# Side-chain choices in a minibinder against a bacterial CBS domain protein

The target is a bacterial CBS domain-containing protein, or possibly one domain of it. The site is a helical face that mixes hydrophobic side chains with arginines, bordered by loops and a little strand.

Target sequence: MEDNTMKVRDVMQGQIYMISGLATVREAVSEMKAKGVTALVIERRHEDDEYGIISIDMIAERAIAMNKSLDRMNVYEVMDKPALTVADHMAVKYAVRLLSRLDHRRALVIEDGTACGLVTLRDMVLSYAAEPQG

Starting minibinder, 72 residues: LEWLLEEFLSYLKALSEYVNPYLKHLKKKGKLTKKIIEKFEKEFVAAFKEFEEMVEEELEKEEEEKKKKKNQ

The two are predicted to dock like this:
Amino acid sequence: MEDNTMKVRDVMQGQIYMISGLATVREAVSEMKAKGVTALVIERRHEDDEYGIISIDMIAERAIAMNKSLDRMNVYEVMDKPALTVADHMAVKYAVRLLSRLDHRRALVIEDGTACGLVTLRDMVLSYAAEPQG
Amino acid sequence: LEWLLEEFLSYLKALSEYVNPYLKHLKKKGKLTKKIIEKFEKEFVAAFKEFEEMVEEELEKEEEEKKKKKNQ
Repeated sequence: MEDNTMKVRDVMQGQIYMISGLATVREAVSEMKAKGVTALVIERRHEDDEYGIISIDMIAERAIAMNKSLDRMNVYEVMDKPALTVADHMAVKYAVRLLSRLDHRRALVIEDGTACGLVTLRDMVLSYAAEPQG
Repeated sequence: LEWLLEEFLSYLKALSEYVNPYLKHLKKKGKLTKKIIEKFEKEFVAAFKEFEEMVEEELEKEEEEKKKKKNQ
């Protein structure tokens, strides 16, 4: 097996932070600021449920731009669920294609059925162009 | 070819795991339309066509490498 291509796990952000879907959007923003991240993960309710993702872009587009109160909206009202997911071993080129075709800027990375990181189009493009000298 | 198939299957898995519950969600909200279904059907078709193209390219590369080894 030739396995020398750049994989999602090579470029992902390995630290993820969870938040309850029942948290307020203001609480989500506070957590993002406190942790220095732009996206949080909503845990599955059980193994057959989907993860969710809430990001600064979603809050901007779906709450602030719509003149909604961040204190009166819950995370579940703003998040993407199902979260778009990619396997940790997926080639970056395939992941970029998937995100691009689905108009997503980020995806949750899955290893053995469990969330292990986040990957963005920005980070994949920057890393891909740096190797191989491209 | 085995690695190419594995990556393709991973891509299909990611696509289907997103699309299926997304369409169910839209149906519950009364927002599921034929155009949306057709959009995702096109994405699956495109994925298969791109896989076919990549397989053809890989087979051509393997044929070229076989010719180089034969000449050595």

All structures here are computed, and each verdict reflects a predicted interface score, not a measured affinity.

At the start, the binder's first helix lays Tyr11, Leu15 and Tyr18 across a target surface that includes Tyr94, Leu98, Leu102 and Leu84. Its second helix faces target Arg97 and Arg101. Each mutant is compared with the template, meaning the best design up to that point.

## The ends of the interface and the face opposite target Arg101

The first mutant combines W3K and M54D, and it is superior by the score. In helix 1, binder Trp3 only grazes target Glu2, whereas Lys3 forms a salt bridge with target Asp3. In helix 2, Met54 rests against target Tyr94, while Asp54 hydrogen-bonds to that tyrosine and pairs with target Arg97. Binder Glu7 also gains contact with target Ala91. Both new side chains meet an opposite charge, which plausibly explains the gain, though their shares can't be separated. This mutant becomes the template.

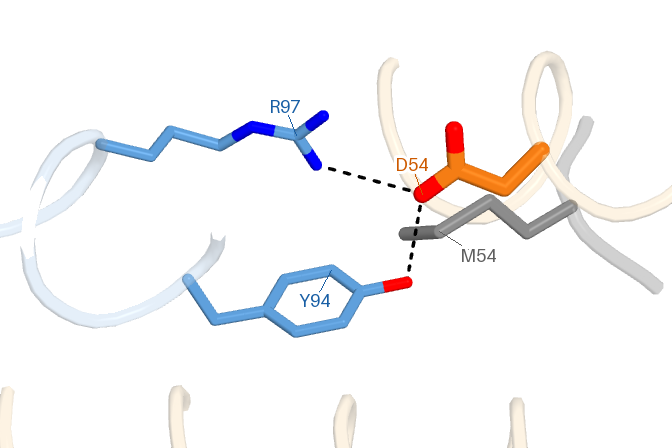
M54D beside target Tyr94 and Arg97, with the old side chain in gray, the new one in orange and target residues in blue. Dashes in these pictures mark polar contacts in a single prediction; the text counts only contacts that most of the models share.

Y22F with E43A is inferior by the score. Binder residue 22 lies against target Pro82 with or without its hydroxyl. Ala43 still touches target Arg101 but cannot make the salt bridge that Glu43 does. That lost pairing is the visible difference, although the change at 22 may also contribute.

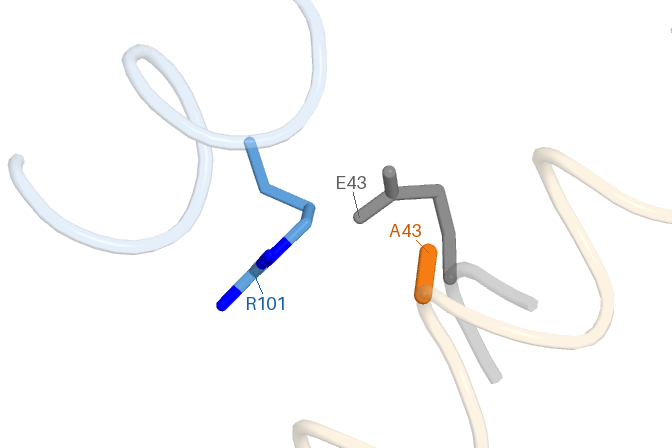
The E43A substitution next to target Arg101.

Two alanines in helix 1, S16A and H25A, give a mutant that is far inferior by the score. In the template, Ser16 has no stable contact with the target and His25 only brushes target Lys81, yet the mutant cannot be placed on the target with confidence. The contacts don't explain so large a drop.

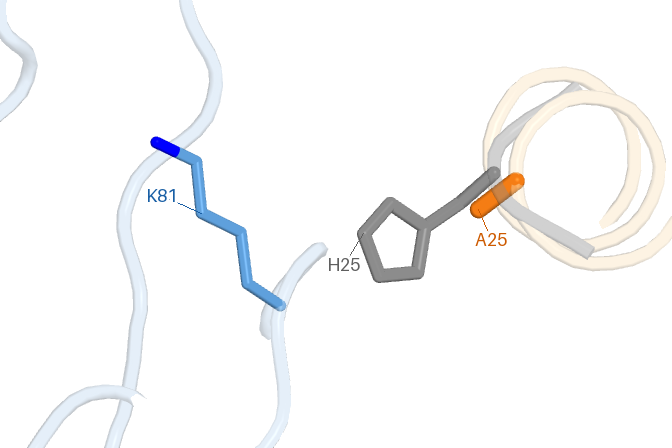
H25A shown with target Lys81.

Next come E43Y and E63K, together inferior by the score. Binder Tyr43 leans on target Leu102, giving up both the packing and the salt bridge that Glu43 has with target Arg101. Binder position 63 makes no lasting contact as either residue. Losing the arginine is the likelier cause, but a charge reversal can also act at a distance.

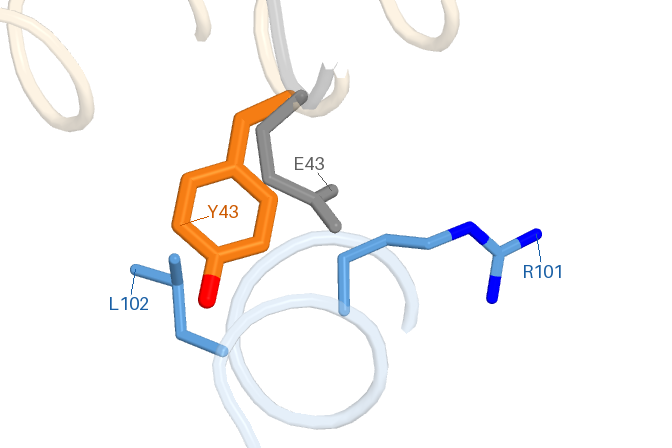
E43Y with target Arg101 and Leu102.

The mutant carrying S10D and E43F is inferior by the score. Binder Phe43 lies against target Arg101 and Leu102, without the salt bridge. Asp10, like the serine it replaces, only skims target His89 and Met90. Nearby, binder Tyr11 gains contact with Met90, while binder Glu7 loses a salt bridge to target Lys7 and a hydrogen bond to the backbone of target Ala91. The added packing may not repay the lost polar interactions.

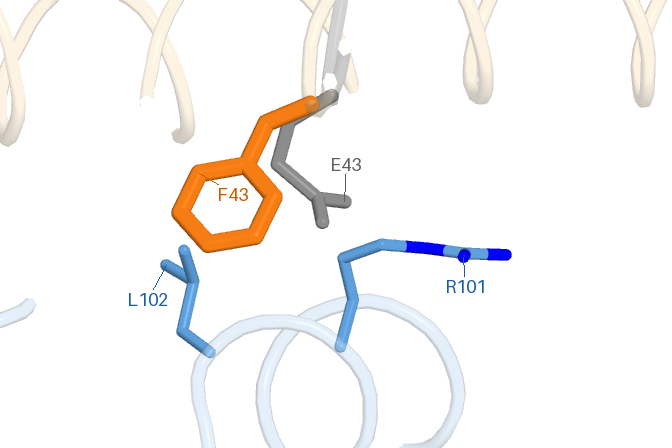
A close view of E43F and target Arg101 and Leu102.

On its own, F40P is far inferior by the score. Binder Phe40 sits against target Leu102, and with proline there no reliable complex is predicted. Proline lacks the amide hydrogen that a helix uses for backbone hydrogen bonding, so the damage may come from distorting helix 2 as well as from removing the ring.

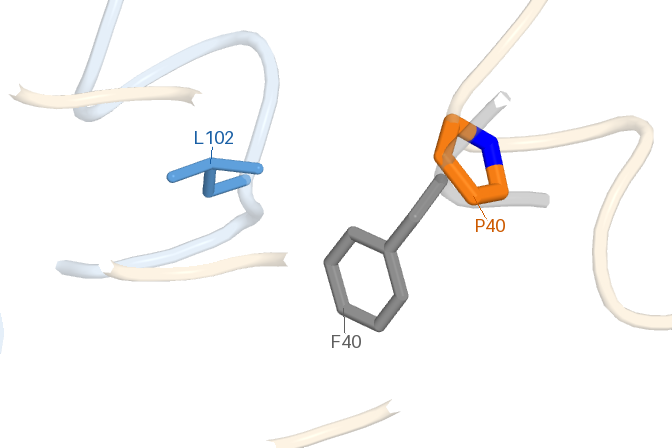
F40P opposite target Leu102.

Pairing E43L with A46Q produces a mutant that is superior by the score. Binder Leu43 keeps the packing against target Arg101 and drops the salt bridge, while residue 46 only grazes that arginine as either alanine or glutamine. So a charge at 43 is dispensable, at least alongside Gln46. Arginine has a stretch of hydrocarbon below its charged tip, and leucine may cover it better than a small alanine or a rigid ring does. Neither substitution is tested alone, and both enter the template.

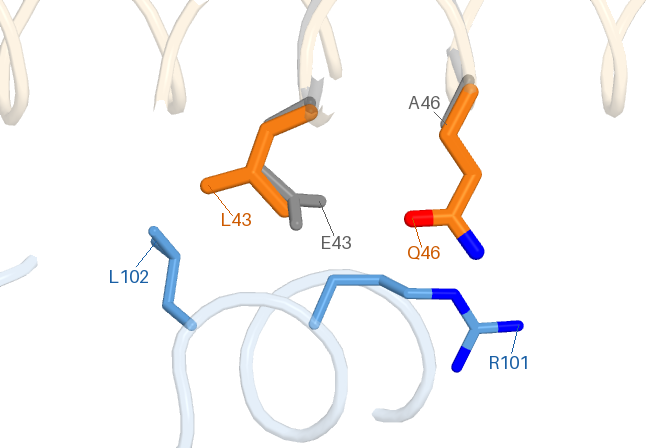
E43L and A46Q with target Arg101 and Leu102.

## The target's His89 loop and arginine pair

S10D, now alone, is superior by the score. Binder Ser10 makes only glancing contact with target Ala87, His89 and Met90, whereas Asp10 hydrogen-bonds to His89. Binder Tyr11 again picks up target Met90, and binder Glu7 again loses its bond to the backbone of target Ala91. A carboxylate is a good acceptor for a histidine NH, which may account for the gain. The result also casts suspicion on Phe43 in the earlier S10D pair, though the background differs and Asp10 makes no such bond there. Asp10 is carried forward.

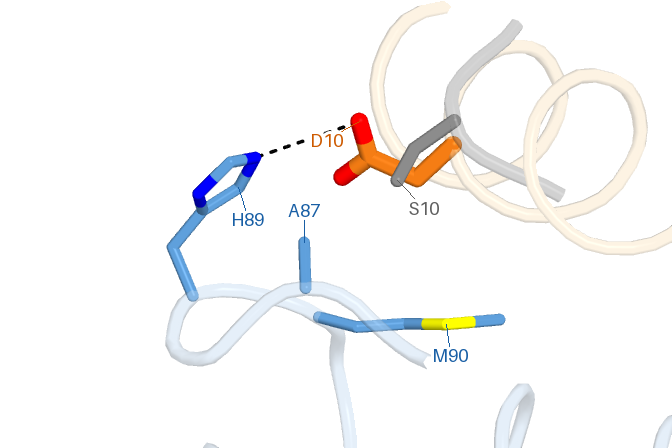
S10D near target Ala87, His89 and Met90.

With H25A and L43Y, the design is inferior by the score. In the current template, binder His25 hydrogen-bonds to target Glu50, and alanine loses that link. Tyr43 once more settles on target Leu102 instead of Arg101. Binder Gln46 gains contact with Arg101, and binder Tyr18 trades packing with target Pro82 for a hydrogen bond to target His104. All the mutants so far with a ring at 43 have lost ground, though each carries a second substitution.

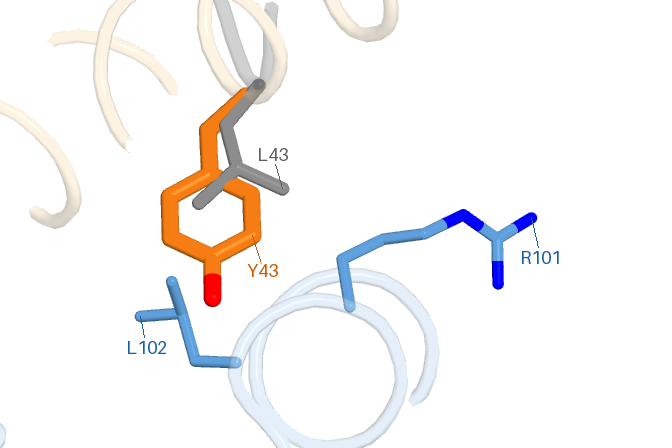
L43Y alongside target Arg101 and Leu102.

K3Y plus E50Y is far inferior by the score. Binder Lys3 has a salt bridge to target Asp3 and a hydrogen bond to target Thr5, and Tyr3 keeps neither. Binder Glu50 pairs with both target Arg97 and Arg101, while Tyr50 merely rests on Arg97. Smaller shifts, including new contacts of binder Leu43 with target Leu102 and binder Gln46 with Arg101, don't compensate. Removing charge pairs at two places is the probable cause, with the share of each unknown.

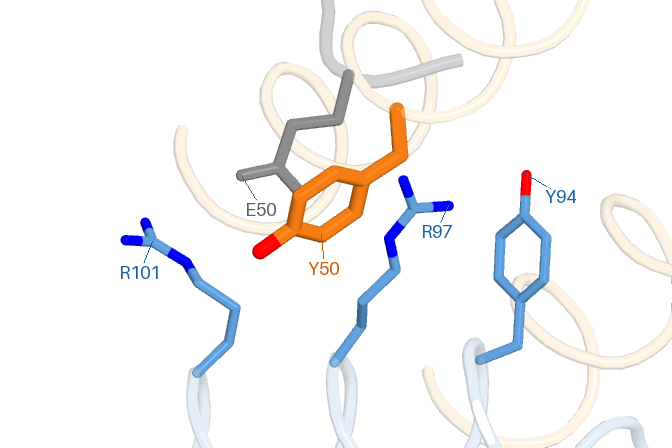
Binder E50Y among target Tyr94, Arg97 and Arg101.

Combining F40Q and E50L leaves the mutant inferior by the score, and by a wide margin. Binder Phe40 only brushes target Leu102 in this template, and Gln40 has no consistent partner. Leu50 stays against target Arg97 but forfeits both salt bridges, even as binder Gln46 gains packing and a hydrogen bond with target Arg101. Since Phe40 contributes little contact here, the missing carboxylate looks like the larger problem, though the ring could also support the binder's own fold.

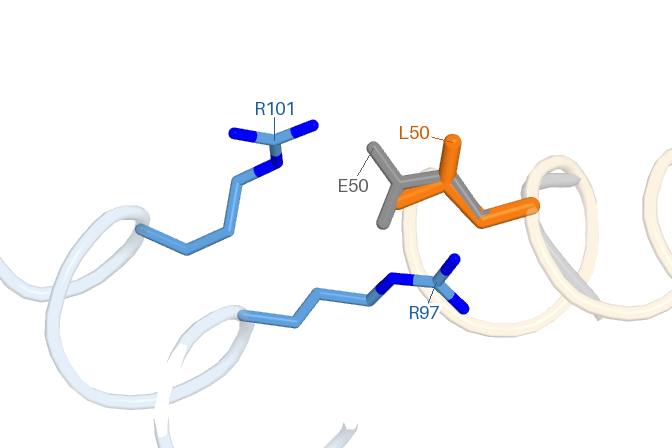
Binder E50L facing target Arg97 and Arg101.

## The surface around target Leu98 and Leu102

The single substitution Y18S is far inferior by the score. Binder Tyr18 spans target Pro82, Leu84, Leu102 and His104, and the serine mutant has no dependable predicted placement. Serine keeps a hydroxyl but has neither the reach nor the broad surface of the ring, which suggests that bulk is needed where the target's loops meet its helix.

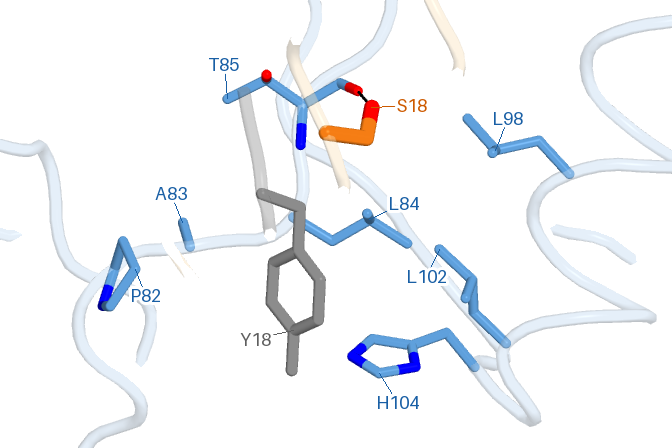
Y18S surrounded by target residues including Pro82, Leu84, Leu102 and His104.

L4G together with L15K is also far inferior by the score. In the template, Leu4 contacts target Tyr94 and Leu15 nestles against target Leu98 and Leu102. The mutant yields no trustworthy model of the complex. Lysine would bring a charge onto two leucines, while glycine removes a side chain and tends to loosen a helix, so either could be responsible.

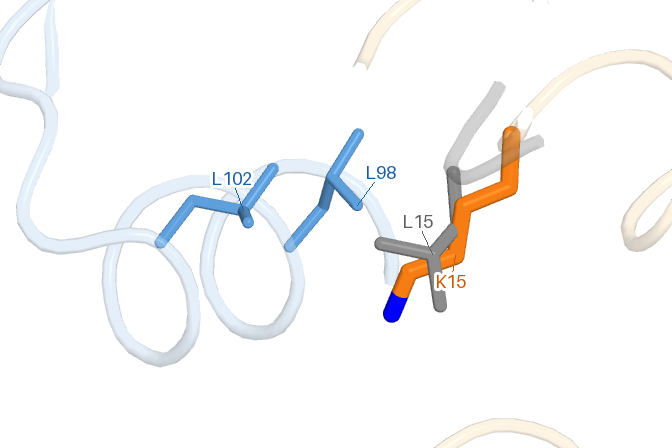
L15K with target Leu98 and Leu102, the mutant superimposed on the template's pose.

Y11Q alone makes the design far inferior by the score. Binder Tyr11 lies against target Met90, Tyr94, Arg97 and Leu98, and with glutamine the binder's position becomes uncertain. A flexible amide can make hydrogen bonds, but it probably cannot replace a flat ring shared among so many neighbours.

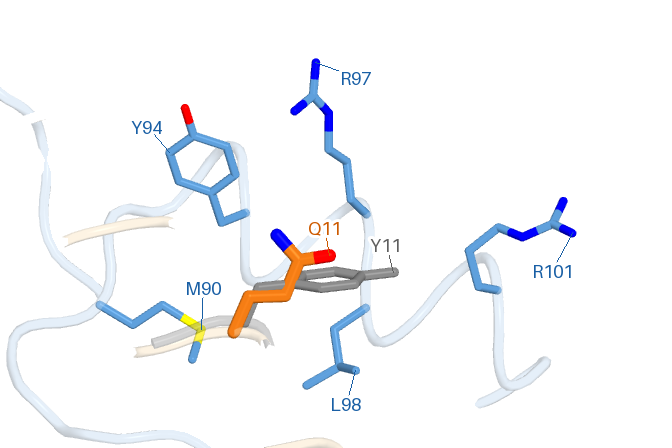
Y11Q amid target Met90, Tyr94, Arg97, Leu98 and Arg101.

On helix 2, the L43F and E50L mutant is far inferior by the score. Binder Phe43 contacts target Leu102 where Leu43 contacts target Arg101. Leu50 hardly reaches target Arg97 and Arg101, both of which form salt bridges with the glutamate it replaces. The arginines thus lose packing and charge partners together, a likely reason for the size of the drop.

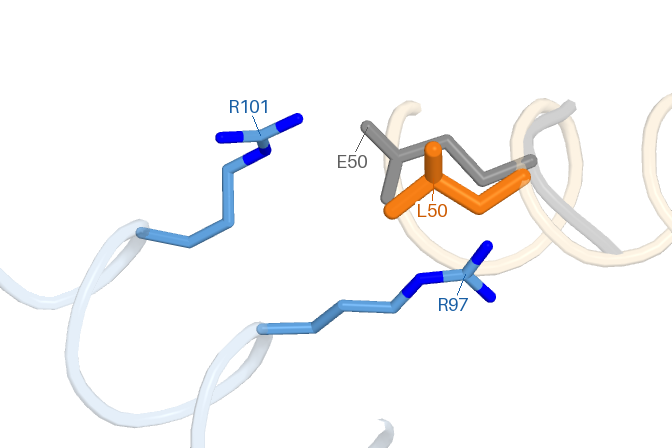
Target Arg97 and Arg101 beside the binder's E50L substitution.

## The flanking loops and the target helix

D10H is inferior by the score. Binder His10 hydrogen-bonds to target His89, as Asp10 does, and adds packing against it. Binder Glu7 also regains its links to target Lys7 and the Ala91 backbone. On the other hand, hydrogen bonds disappear between binder Lys3 and target Thr5, and between binder Asp54 and target Tyr94. Those losses or the missing negative charge may matter, but the contacts give no clear answer.

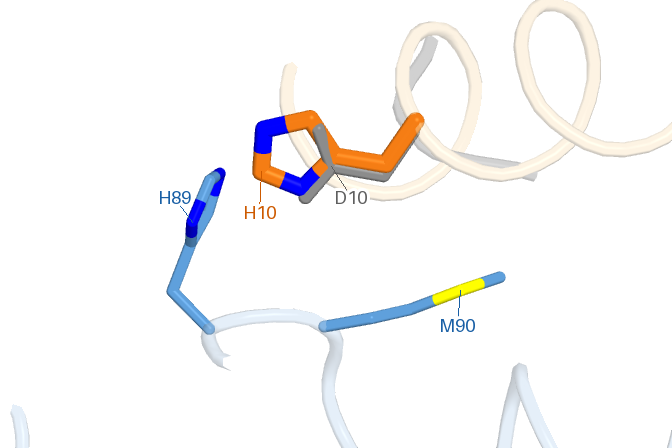
D10H next to target His89 and Met90.

Shortening two side chains through L15V and E50G gives a mutant far inferior by the score. Binder Val15 only skims target Leu98 and no longer meets Leu102. Gly50 scarcely touches target Arg97 and Arg101, and both salt bridges are gone. Binder Tyr11 and Gln46 gain contacts with Arg101, and Leu43 with Leu102, without making up the difference. Both new residues also favor helices less than the old ones, so lost contact and a less stable helix may each play a part.

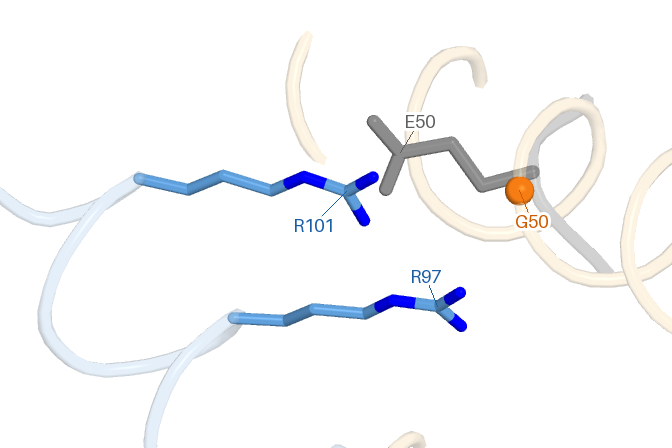
Binder E50G with target Arg97 and Arg101.

P21A with H25A is superior by the score and becomes the template. Binder Ala21 touches target Glu50 and Pro82 just as Pro21 does. Ala25 gives up the histidine's hydrogen bond to target Glu50 and only grazes Pro82, while binder Tyr18 shifts its packing from Pro82 to target Ala83. These contacts don't account for the gain, but removing a proline may make helix 1 more regular. H25A also appears in two inferior mutants, which makes P21A the more plausible contributor without isolating it.

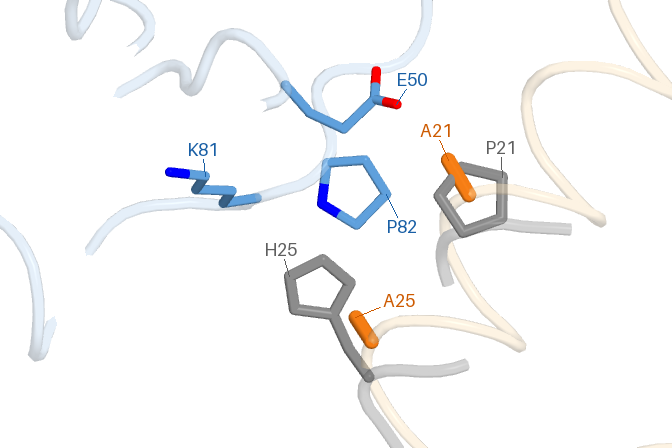
P21A and H25A near target Glu50, Lys81 and Pro82.

## The interface as a whole

That mutant is the best of the series. It carries W3K, S10D, P21A, H25A, E43L, A46Q and M54D, is far superior to the starting design by the score, and has a confidently predicted interface.

Final sequence: LEKLLEEFLDYLKALSEYVNAYLKALKKKGKLTKKIIEKFEKLFVQAFKEFEEDVEEELEKEEEEKKKKKNQ

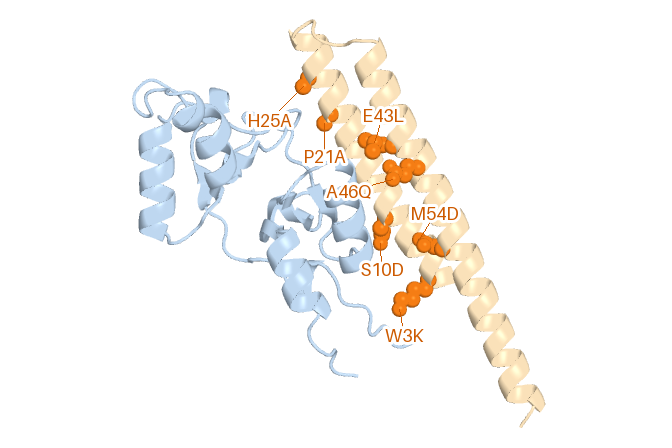
The complete final complex, with the target in pale blue, the binder in pale orange and side chains that differ from the start as orange spheres.

The predictions favor a hydrophobic stripe along binder helix 1. Tyr11 covers target Met90, Tyr94, Arg97 and Leu98, while Tyr18 fits against target Ala83, Leu84 and Leu102 and hydrogen-bonds to His104. Single substitutions support keeping both rings. Leucine at binder position 15 also appears preferred, on the evidence of paired substitutions.

Around that stripe, the favored designs match the target's polar groups. Binder Glu50 bridges target Arg97 and Arg101, and every mutant lacking it falls far behind, though always with a second change. Binder Asp54 serves target Tyr94 and Arg97, Lys3 meets target Asp3 and Thr5, and aspartate outranks serine and histidine at binder position 10. The predictions also favor Leu43 against target Arg101, together with Gln46, and the alanine pair at binder positions 21 and 25.

They argue against small or flexible polar replacements for Tyr11 and Tyr18, and against proline at binder position 40. With less certainty about individual blame, they also disfavor a charged or shortened side chain at 15, an aromatic ring at 43 and an uncharged residue at 50.